Designing a nanobody against archaeal Alba

The target is Alba, a DNA- and RNA-binding protein from Archaea. The site is a mostly helical surface, with a neighbouring loop and strand.

Target sequence: MSAQPSSIYIGKKPLLNYVLAAMINFNSGVDTVILKARGNMIGKAVDVARMVIERMLNTVKIEDIKIDSEFIEQEGGGKRRVSTIEITLKHELA

Starting nanobody: QVQLQESGGGLVQTGGSLRLSCKASGRLFIIYEMAWSRQAPGKQREFVASINPVDGNTYYSGSVKGRFTVSRDNAKETVYLQMNDLKPEDSAVYYCAAKLPDLGDLVPGGKTYWGRGTQVTVSS

Folding the sequences together gives this model.
Amino acid sequence: MSAQPSSIYIGKKPLLNYVLAAMINFNSGVDTVILKARGNMIGKAVDVARMVIERMLNTVKIEDIKIDSEFIEQEGGGKRRVSTIEITLKHELA
Amino acid sequence: QVQLQESGGGLVQTGGSLRLSCKASGRLFIIYEMAWSRQAPGKQREFVASINPVDGNTYYSGSVKGRFTVSRDNAKETVYLQMNDLKPEDSAVYYCAAKLPDLGDLVPGGKTYWGRGTQVTVSS
């Protein structure tokens, strides 16, 4: 009965692959997709969200955006703080 | 489920032209890579042409390159195959296919959907 959210971690694959992955999830019946990204991938995640909404003819909306940070290990030791984002997309049922 | 129905086949003379259509029904036509394959009697089904759903890039088998053109109309949920300079060896049943593009580990398991086919016969 409840549709579990799907998470998509934004990385180095072509931008449009992430857009299609989100649309495929919605087409399969999932009603919530969460785009997760950090650092230099955050802009890409925003692009993915915008394109998904556009291609789904506004039947998908941004339900929530969470901005935070985490530490990652640097080459040569030590840690660096990077920004993170989680963009929750919700498919509105008719 | 995606349902595919081809049309536009028929009898044509060598050097002639035909335009095949494949009407899709089902959800989100725009996520599928659309393709044409063909099968002559006693032969294996062979790839003819495909069109990527995202960037619109087209791919052709060597035997049809330069003579055939694949295109799609997302608003009409239809893919086309324009076949020019037809030859007797182009005679076959032409099948439309839909499949999810290769997205690496992002793609859920998927299947290829096939149409019923449309006969093309090229006479001498």

Every structure and outcome here comes from computer prediction, with no assay behind it. Numbering runs sequentially along each chain, not by an antibody scheme. Each step alters the best design so far, initially the starting nanobody, and is compared with it. Changes are always in the binder, whose recognition loops are CDR1, CDR2 and CDR3.

Step 1. Q: How does changing valine 107 to tryptophan in CDR3 alter recognition of Alba? A: Predicted recognition is about the same. Valine has no steady contact, whereas the large ring reaches Alba's Ile24 and Asn25, and binder Asp55 meets Alba's Leu16. The extra contact brings no clear gain, so valine stays.

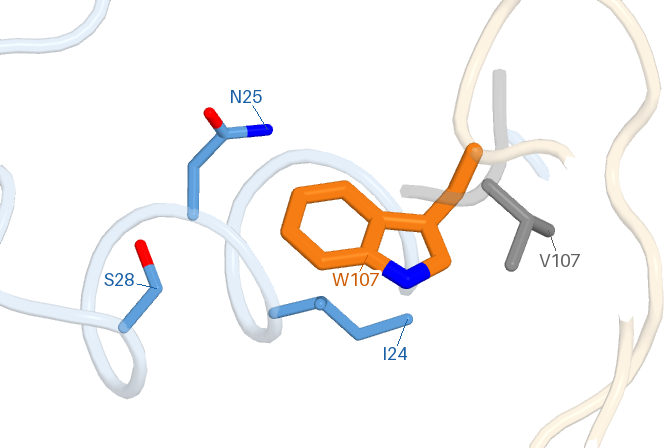
Valine 107 to tryptophan near Alba's Ile24 and Asn25, with the old side chain gray, the new one orange and target residues blue. These views use one predicted model apiece and draw its polar contacts as dashes; the text follows the consensus of the predictions, so the two can differ.

Step 2. Q: Does the binder attach better after changing isoleucine 31 to glycine in CDR1? A: No, it is predicted to attach less well. Isoleucine lies against Alba's Leu20, Met23, Ile24 and Asn27; the glycine variant cannot be placed reliably. This largely greasy patch probably needs a side chain to cover it, and isoleucine stays.

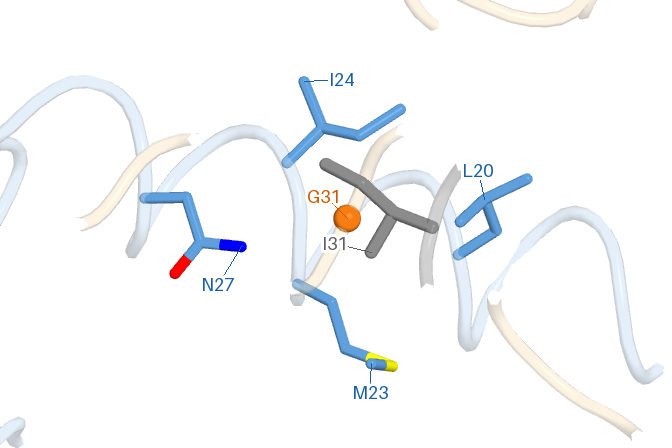
Isoleucine 31 to glycine, with Alba's Leu20, Met23, Ile24 and Asn27.

Step 3. Q: Does changing leucine 106 to phenylalanine in CDR3 make binding less or more avid? A: Less avid, the model predicts. Leucine nestles among Alba's Lys13, Asn17, Tyr18 and Ala21, while the variant has no dependable binding position. The rigid ring may fit that spot poorly, and it is dropped.

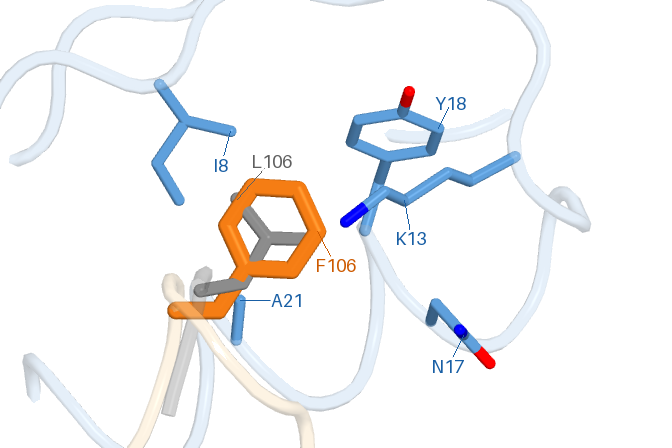
Leucine 106 to phenylalanine, with Alba's Lys13, Asn17, Tyr18 and Ala21.

Step 4. Q: Which way does affinity move on changing leucine 100 to tyrosine in CDR3? A: Predicted affinity moves upward. Tyrosine keeps leucine's contact with Alba's Ile24 and adds hydrogen bonds to Asn27 and Ser28, while binder Pro53 meets Alba's Leu20. A ring with a hydroxyl seems to suit this border between greasy and polar surface. The change is kept.

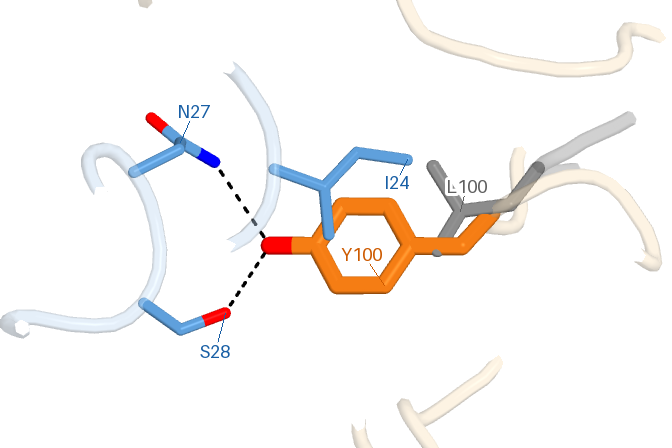
Leucine 100 to tyrosine, with Alba's Ile24, Asn27 and Ser28.

Step 5. Q: With Tyr100 in place, how does changing leucine 106 to phenylalanine alter recognition? A: Predicted recognition is essentially unchanged. The ring leaves leucine's spot for Alba's Ile8 and Tyr9, its backbone hydrogen-bonds to Asn25, and binder Pro108 meets Alba's Ile24. Tyr100 may steady the complex enough to allow this trade, but leucine stays.

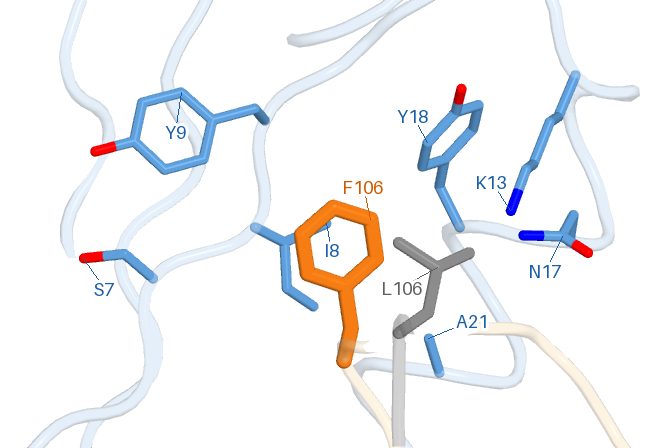
Leucine 106 to phenylalanine, with Alba's Ile8, Tyr9, Tyr18 and Ala21.

Step 6. Q: Does the binder attach better after changing valine 54 to phenylalanine in CDR2? A: No, predicted attachment is weaker. Valine rests against Alba's Leu16 and Leu20, and the variant's placement is uncertain. Though greasy like its neighbours, the ring may be too bulky. It is dropped.

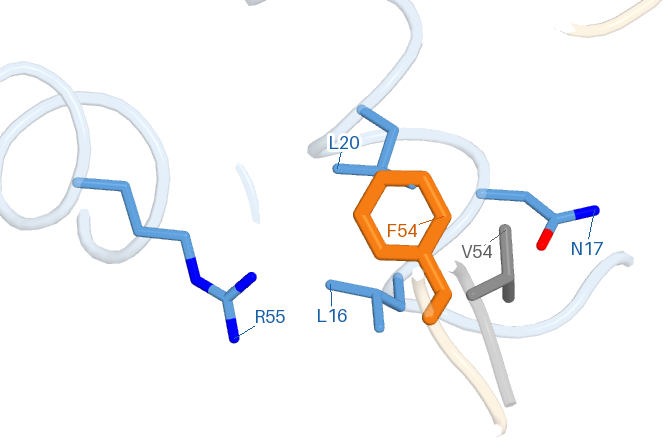
Valine 54 to phenylalanine, laid onto the earlier design's pose, with Alba's Leu16 and Leu20.

Step 7. Q: Is binding less or more avid after changing leucine 106 to tryptophan? A: About equally avid, by prediction. Tryptophan also abandons leucine's partners, touching Alba's Ile8 and bonding through its backbone to Asn25. Binder Pro108 gains Alba's Ile24 and Asn25, while binder Val54 loses Leu20. Gains and losses appear to cancel, so leucine stays.

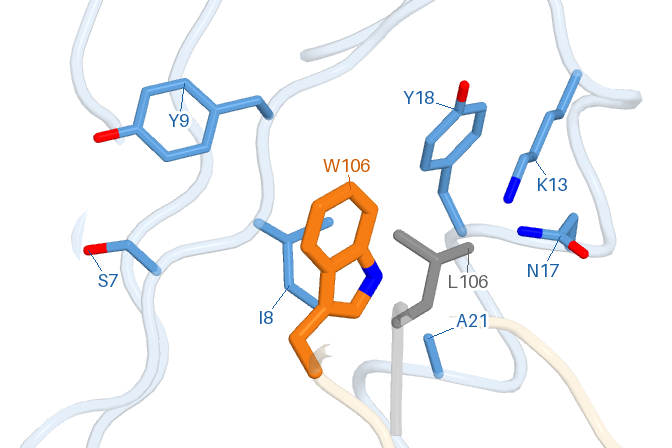
Leucine 106 to tryptophan, with Alba's Ile8, Lys13, Tyr18 and Ala21.

Step 8. Q: Which way does affinity move on changing leucine 103 to glycine in CDR3? A: Sharply downward, in the prediction. Leucine covers Alba's Asn17, Leu20 and Ala21, and without it the model finds no convincing complex. Glycine probably leaves a gap and loosens the loop. Leucine stays.

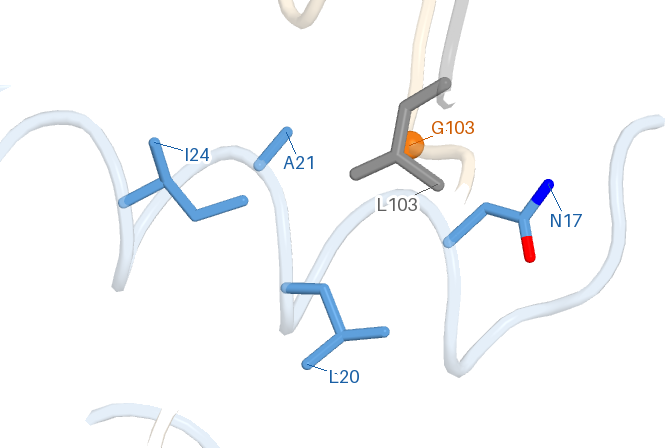
Leucine 103 to glycine, with Alba's Asn17, Leu20 and Ala21.

Step 9. Q: How does changing tyrosine 100 to lysine alter recognition? A: Predicted recognition worsens. Tyrosine engages Alba's Ile24, Asn27 and Ser28, whereas the lysine variant has no reliable placement. A flexible, charged chain is probably a poor substitute on this uncharged patch, and tyrosine stays.

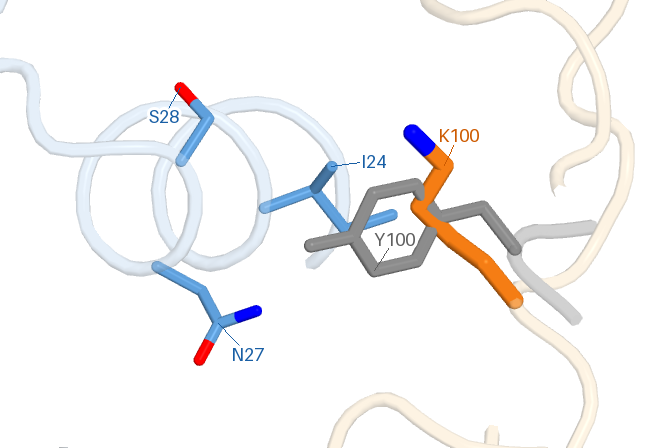
Tyrosine 100 to lysine, with Alba's Ile24, Asn27 and Ser28.

Step 10. Q: Does the binder attach better after changing proline 53 to aspartate in CDR2? A: No, it is expected to attach less well. Proline touches Alba's Leu20; with aspartate, the binding position becomes doubtful. A charge beside leucine, or the loss of proline's stiffness, could be responsible. Proline stays.

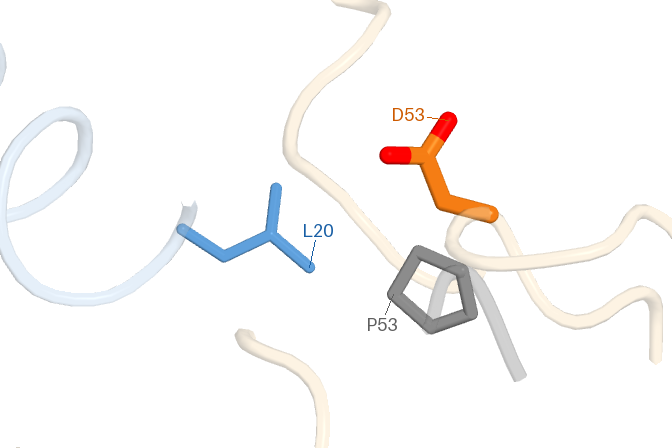
Proline 53 to aspartate, with Alba's Leu20.

Step 11. Q: Does changing arginine 27 to leucine in CDR1 make binding less or more avid? A: More avid, the model predicts. Arginine only grazes Alba's Asn27, and leucine has no lasting contact. Binder Leu106 gains a backbone hydrogen bond to Alba's Asn25, but binder Leu28 loses Asn27 and Met56, and binder Pro53 loses Leu20. These contacts do not explain the gain. The change is kept.

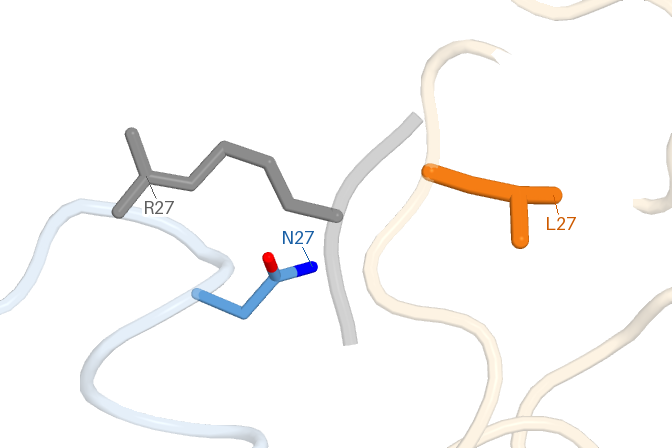
Arginine 27 to leucine, with Alba's Asn27.

Step 12. Q: Which way does affinity move on changing leucine 103 to tyrosine? A: Predicted affinity falls steeply. Leucine's fit against Alba's Asn17, Leu20 and Ala21 gives way to an uncertain complex. Since glycine also fares badly, this spot seems to need a medium-sized greasy side chain. Leucine stays.

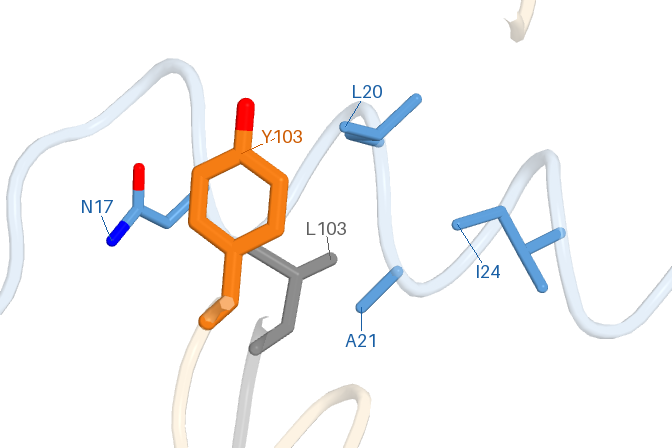
Leucine 103 to tyrosine, with Alba's Asn17, Leu20 and Ala21.

Step 13. Q: How does changing both isoleucine 31 and leucine 106 to asparagine alter recognition? A: Predicted recognition worsens greatly. Isoleucine covers Alba's Leu20, Met23, Ile24 and Asn27, while leucine touches Lys13, Tyr18 and Ala21 and bonds through its backbone to Asn25. The variant cannot be docked with confidence. Polar amides probably replace this packing poorly, though neither change can be blamed alone. Both are dropped.

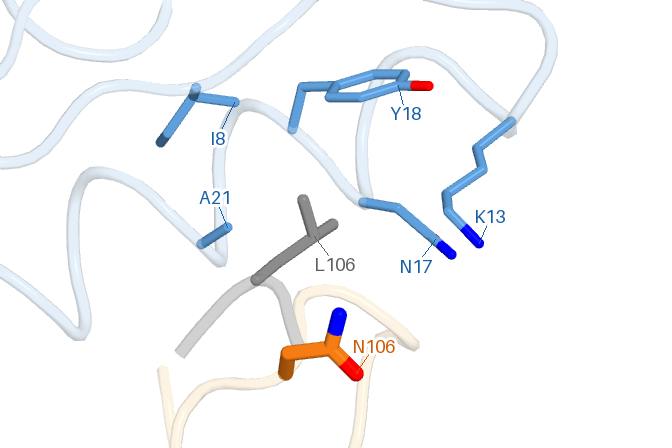
Leucine 106 to asparagine, laid onto the earlier design's pose, with Alba's Lys13, Tyr18 and Ala21.

Step 14. Q: Does the binder attach better after changing valine 54 to isoleucine? A: No, predicted attachment is about as before. Isoleucine keeps valine's contact with Alba's Leu20 but loses Leu16. One extra carbon seems tolerable without being useful, so valine stays.

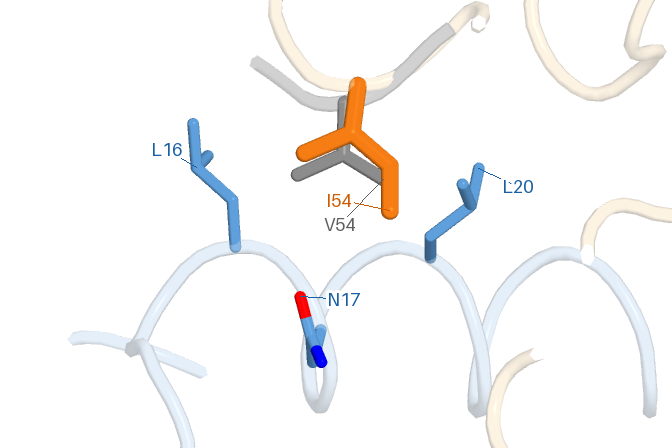
Valine 54 to isoleucine, with Alba's Leu16 and Leu20.

Step 15. Q: Is binding less or more avid after changing valine 54 to glycine? A: More avid, by prediction. Valine rests on Alba's Leu16 and Leu20, while glycine merely brushes Leu16 and Arg55. Binder Pro53 regains Leu20 and binder Leu106 regains Asn17, though binder Ile31 loses Leu20 and the backbone bond to Asn25 disappears. Removing the side chain may let the loops settle more comfortably. Glycine is kept.

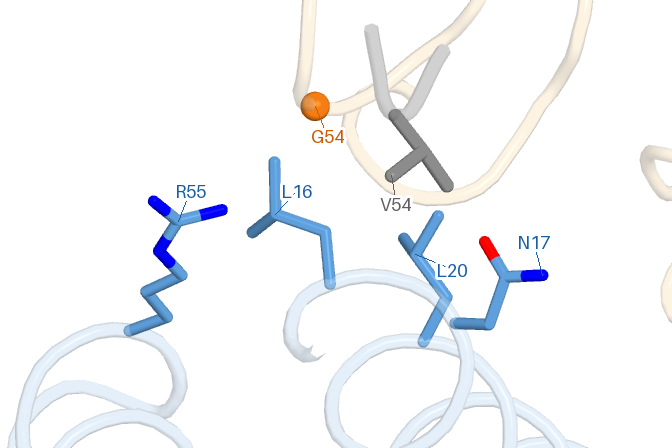
Valine 54 to glycine, with Alba's Leu16, Leu20 and Arg55.

Step 16. Q: Which way does affinity move on changing isoleucine 30 to glutamate in CDR1? A: Predicted affinity stays about level. Both residues touch Alba's Met23, perhaps because glutamate's carbon stem can stand in for isoleucine. The change is not adopted.

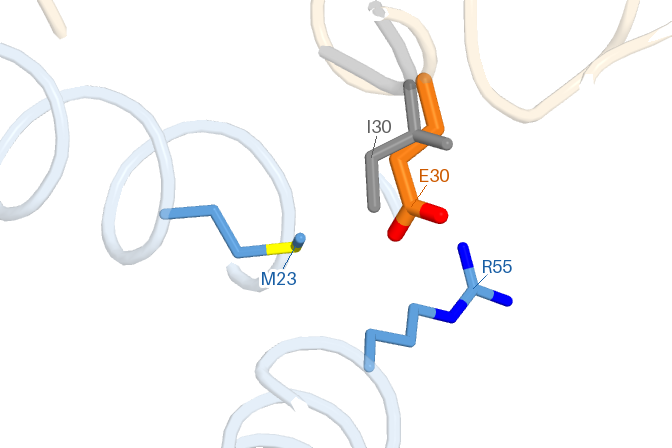
Isoleucine 30 to glutamate, with Alba's Met23 and Arg55.

Step 17. Q: How does changing valine 107 to tryptophan together with proline 108 to lysine in CDR3 alter recognition? A: Predicted recognition improves. Valine by now touches Alba's Ala21 and Ile24; tryptophan covers Ile24 and Asn25. Proline skims Alba's Asn25 and Ser28, while lysine has no steady partner. Binder Ile31 regains Leu20, and binder Asp105 forms a salt bridge with Alba's Lys13. Losing proline might free the loop to seat the ring, but tryptophan alone is neutral in step 1's earlier design, so neither change gets sole credit. Both are kept.

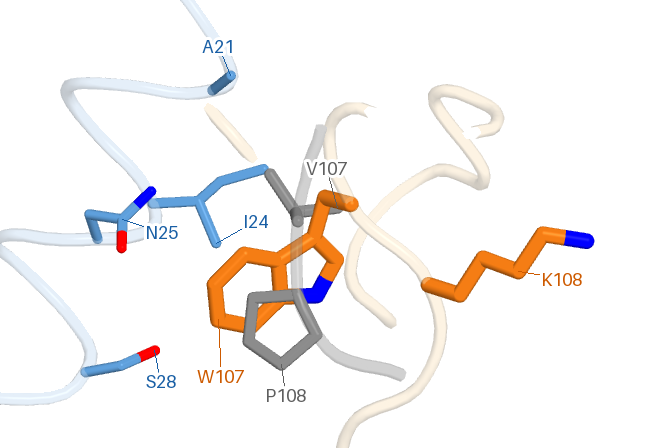
Valine 107 to tryptophan and proline 108 to lysine, with Alba's Ala21, Ile24, Asn25 and Ser28.

Step 18. Q: Does the binder attach better after changing glycine 54 to arginine? A: No, it is predicted to attach far less well. Glycine just brushes Alba's Leu16, whereas arginine lands on Ile24 with the binder in a different pose. As with phenylalanine, there may be too little room for a large side chain. Glycine stays.

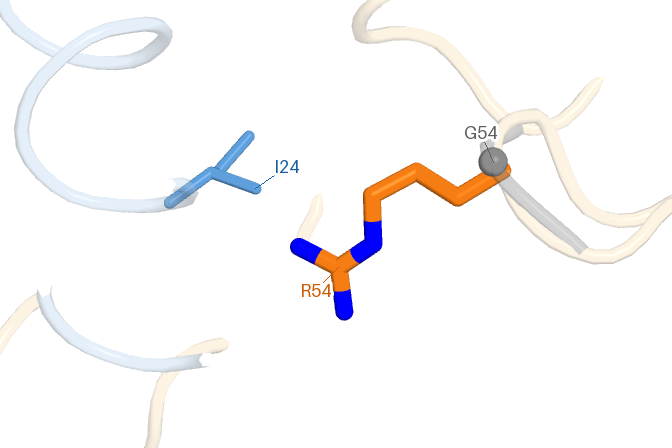
Glycine 54 to arginine, with the old binder laid onto the new pose and Alba's Ile24 shown.

The best design overall comes from step 17 and carries Leu27, Gly54, Tyr100, Trp107 and Lys108. It is predicted to bind far better than the starting nanobody, with a confidently modelled interface.

Final nanobody: QVQLQESGGGLVQTGGSLRLSCKASGLLFIIYEMAWSRQAPGKQREFVASINPGDGNTYYSGSVKGRFTVSRDNAKETVYLQMNDLKPEDSAVYYCAAKYPDLGDLWKGGKTYWGRGTQVTVSS

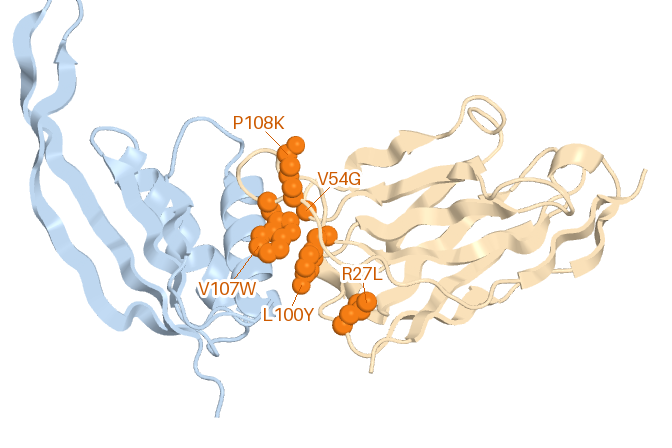
The whole final complex, with Alba pale blue, the binder pale orange and side chains that differ from the start as orange spheres.

What does Alba want from a binder? The predictions favor medium-sized greasy side chains along its helix: binder Ile31 over Alba's Leu20, Met23 and Ile24, Leu103 over Asn17, Leu20 and Ala21, and Leu106 beside Tyr18. Binder Pro53 adds cover on Leu20. At the polar margins, they favor Tyr100 hydrogen-bonding to Alba's Asn27 and Ser28, and the final model also pairs binder Tyr32 with Asn27 and Asp105 with Lys13. Glycine is preferred at binder position 54, leucine over arginine at 27, and Trp107 in company with Lys108, while position 30 tolerates glutamate.

On the binder, the predictions argue against glycine at 31 or 103, tyrosine at 103, large side chains at 54, aspartate at 53, lysine at 100, and asparagine at both 31 and 106 together. Aromatic rings at 106 are neutral at best.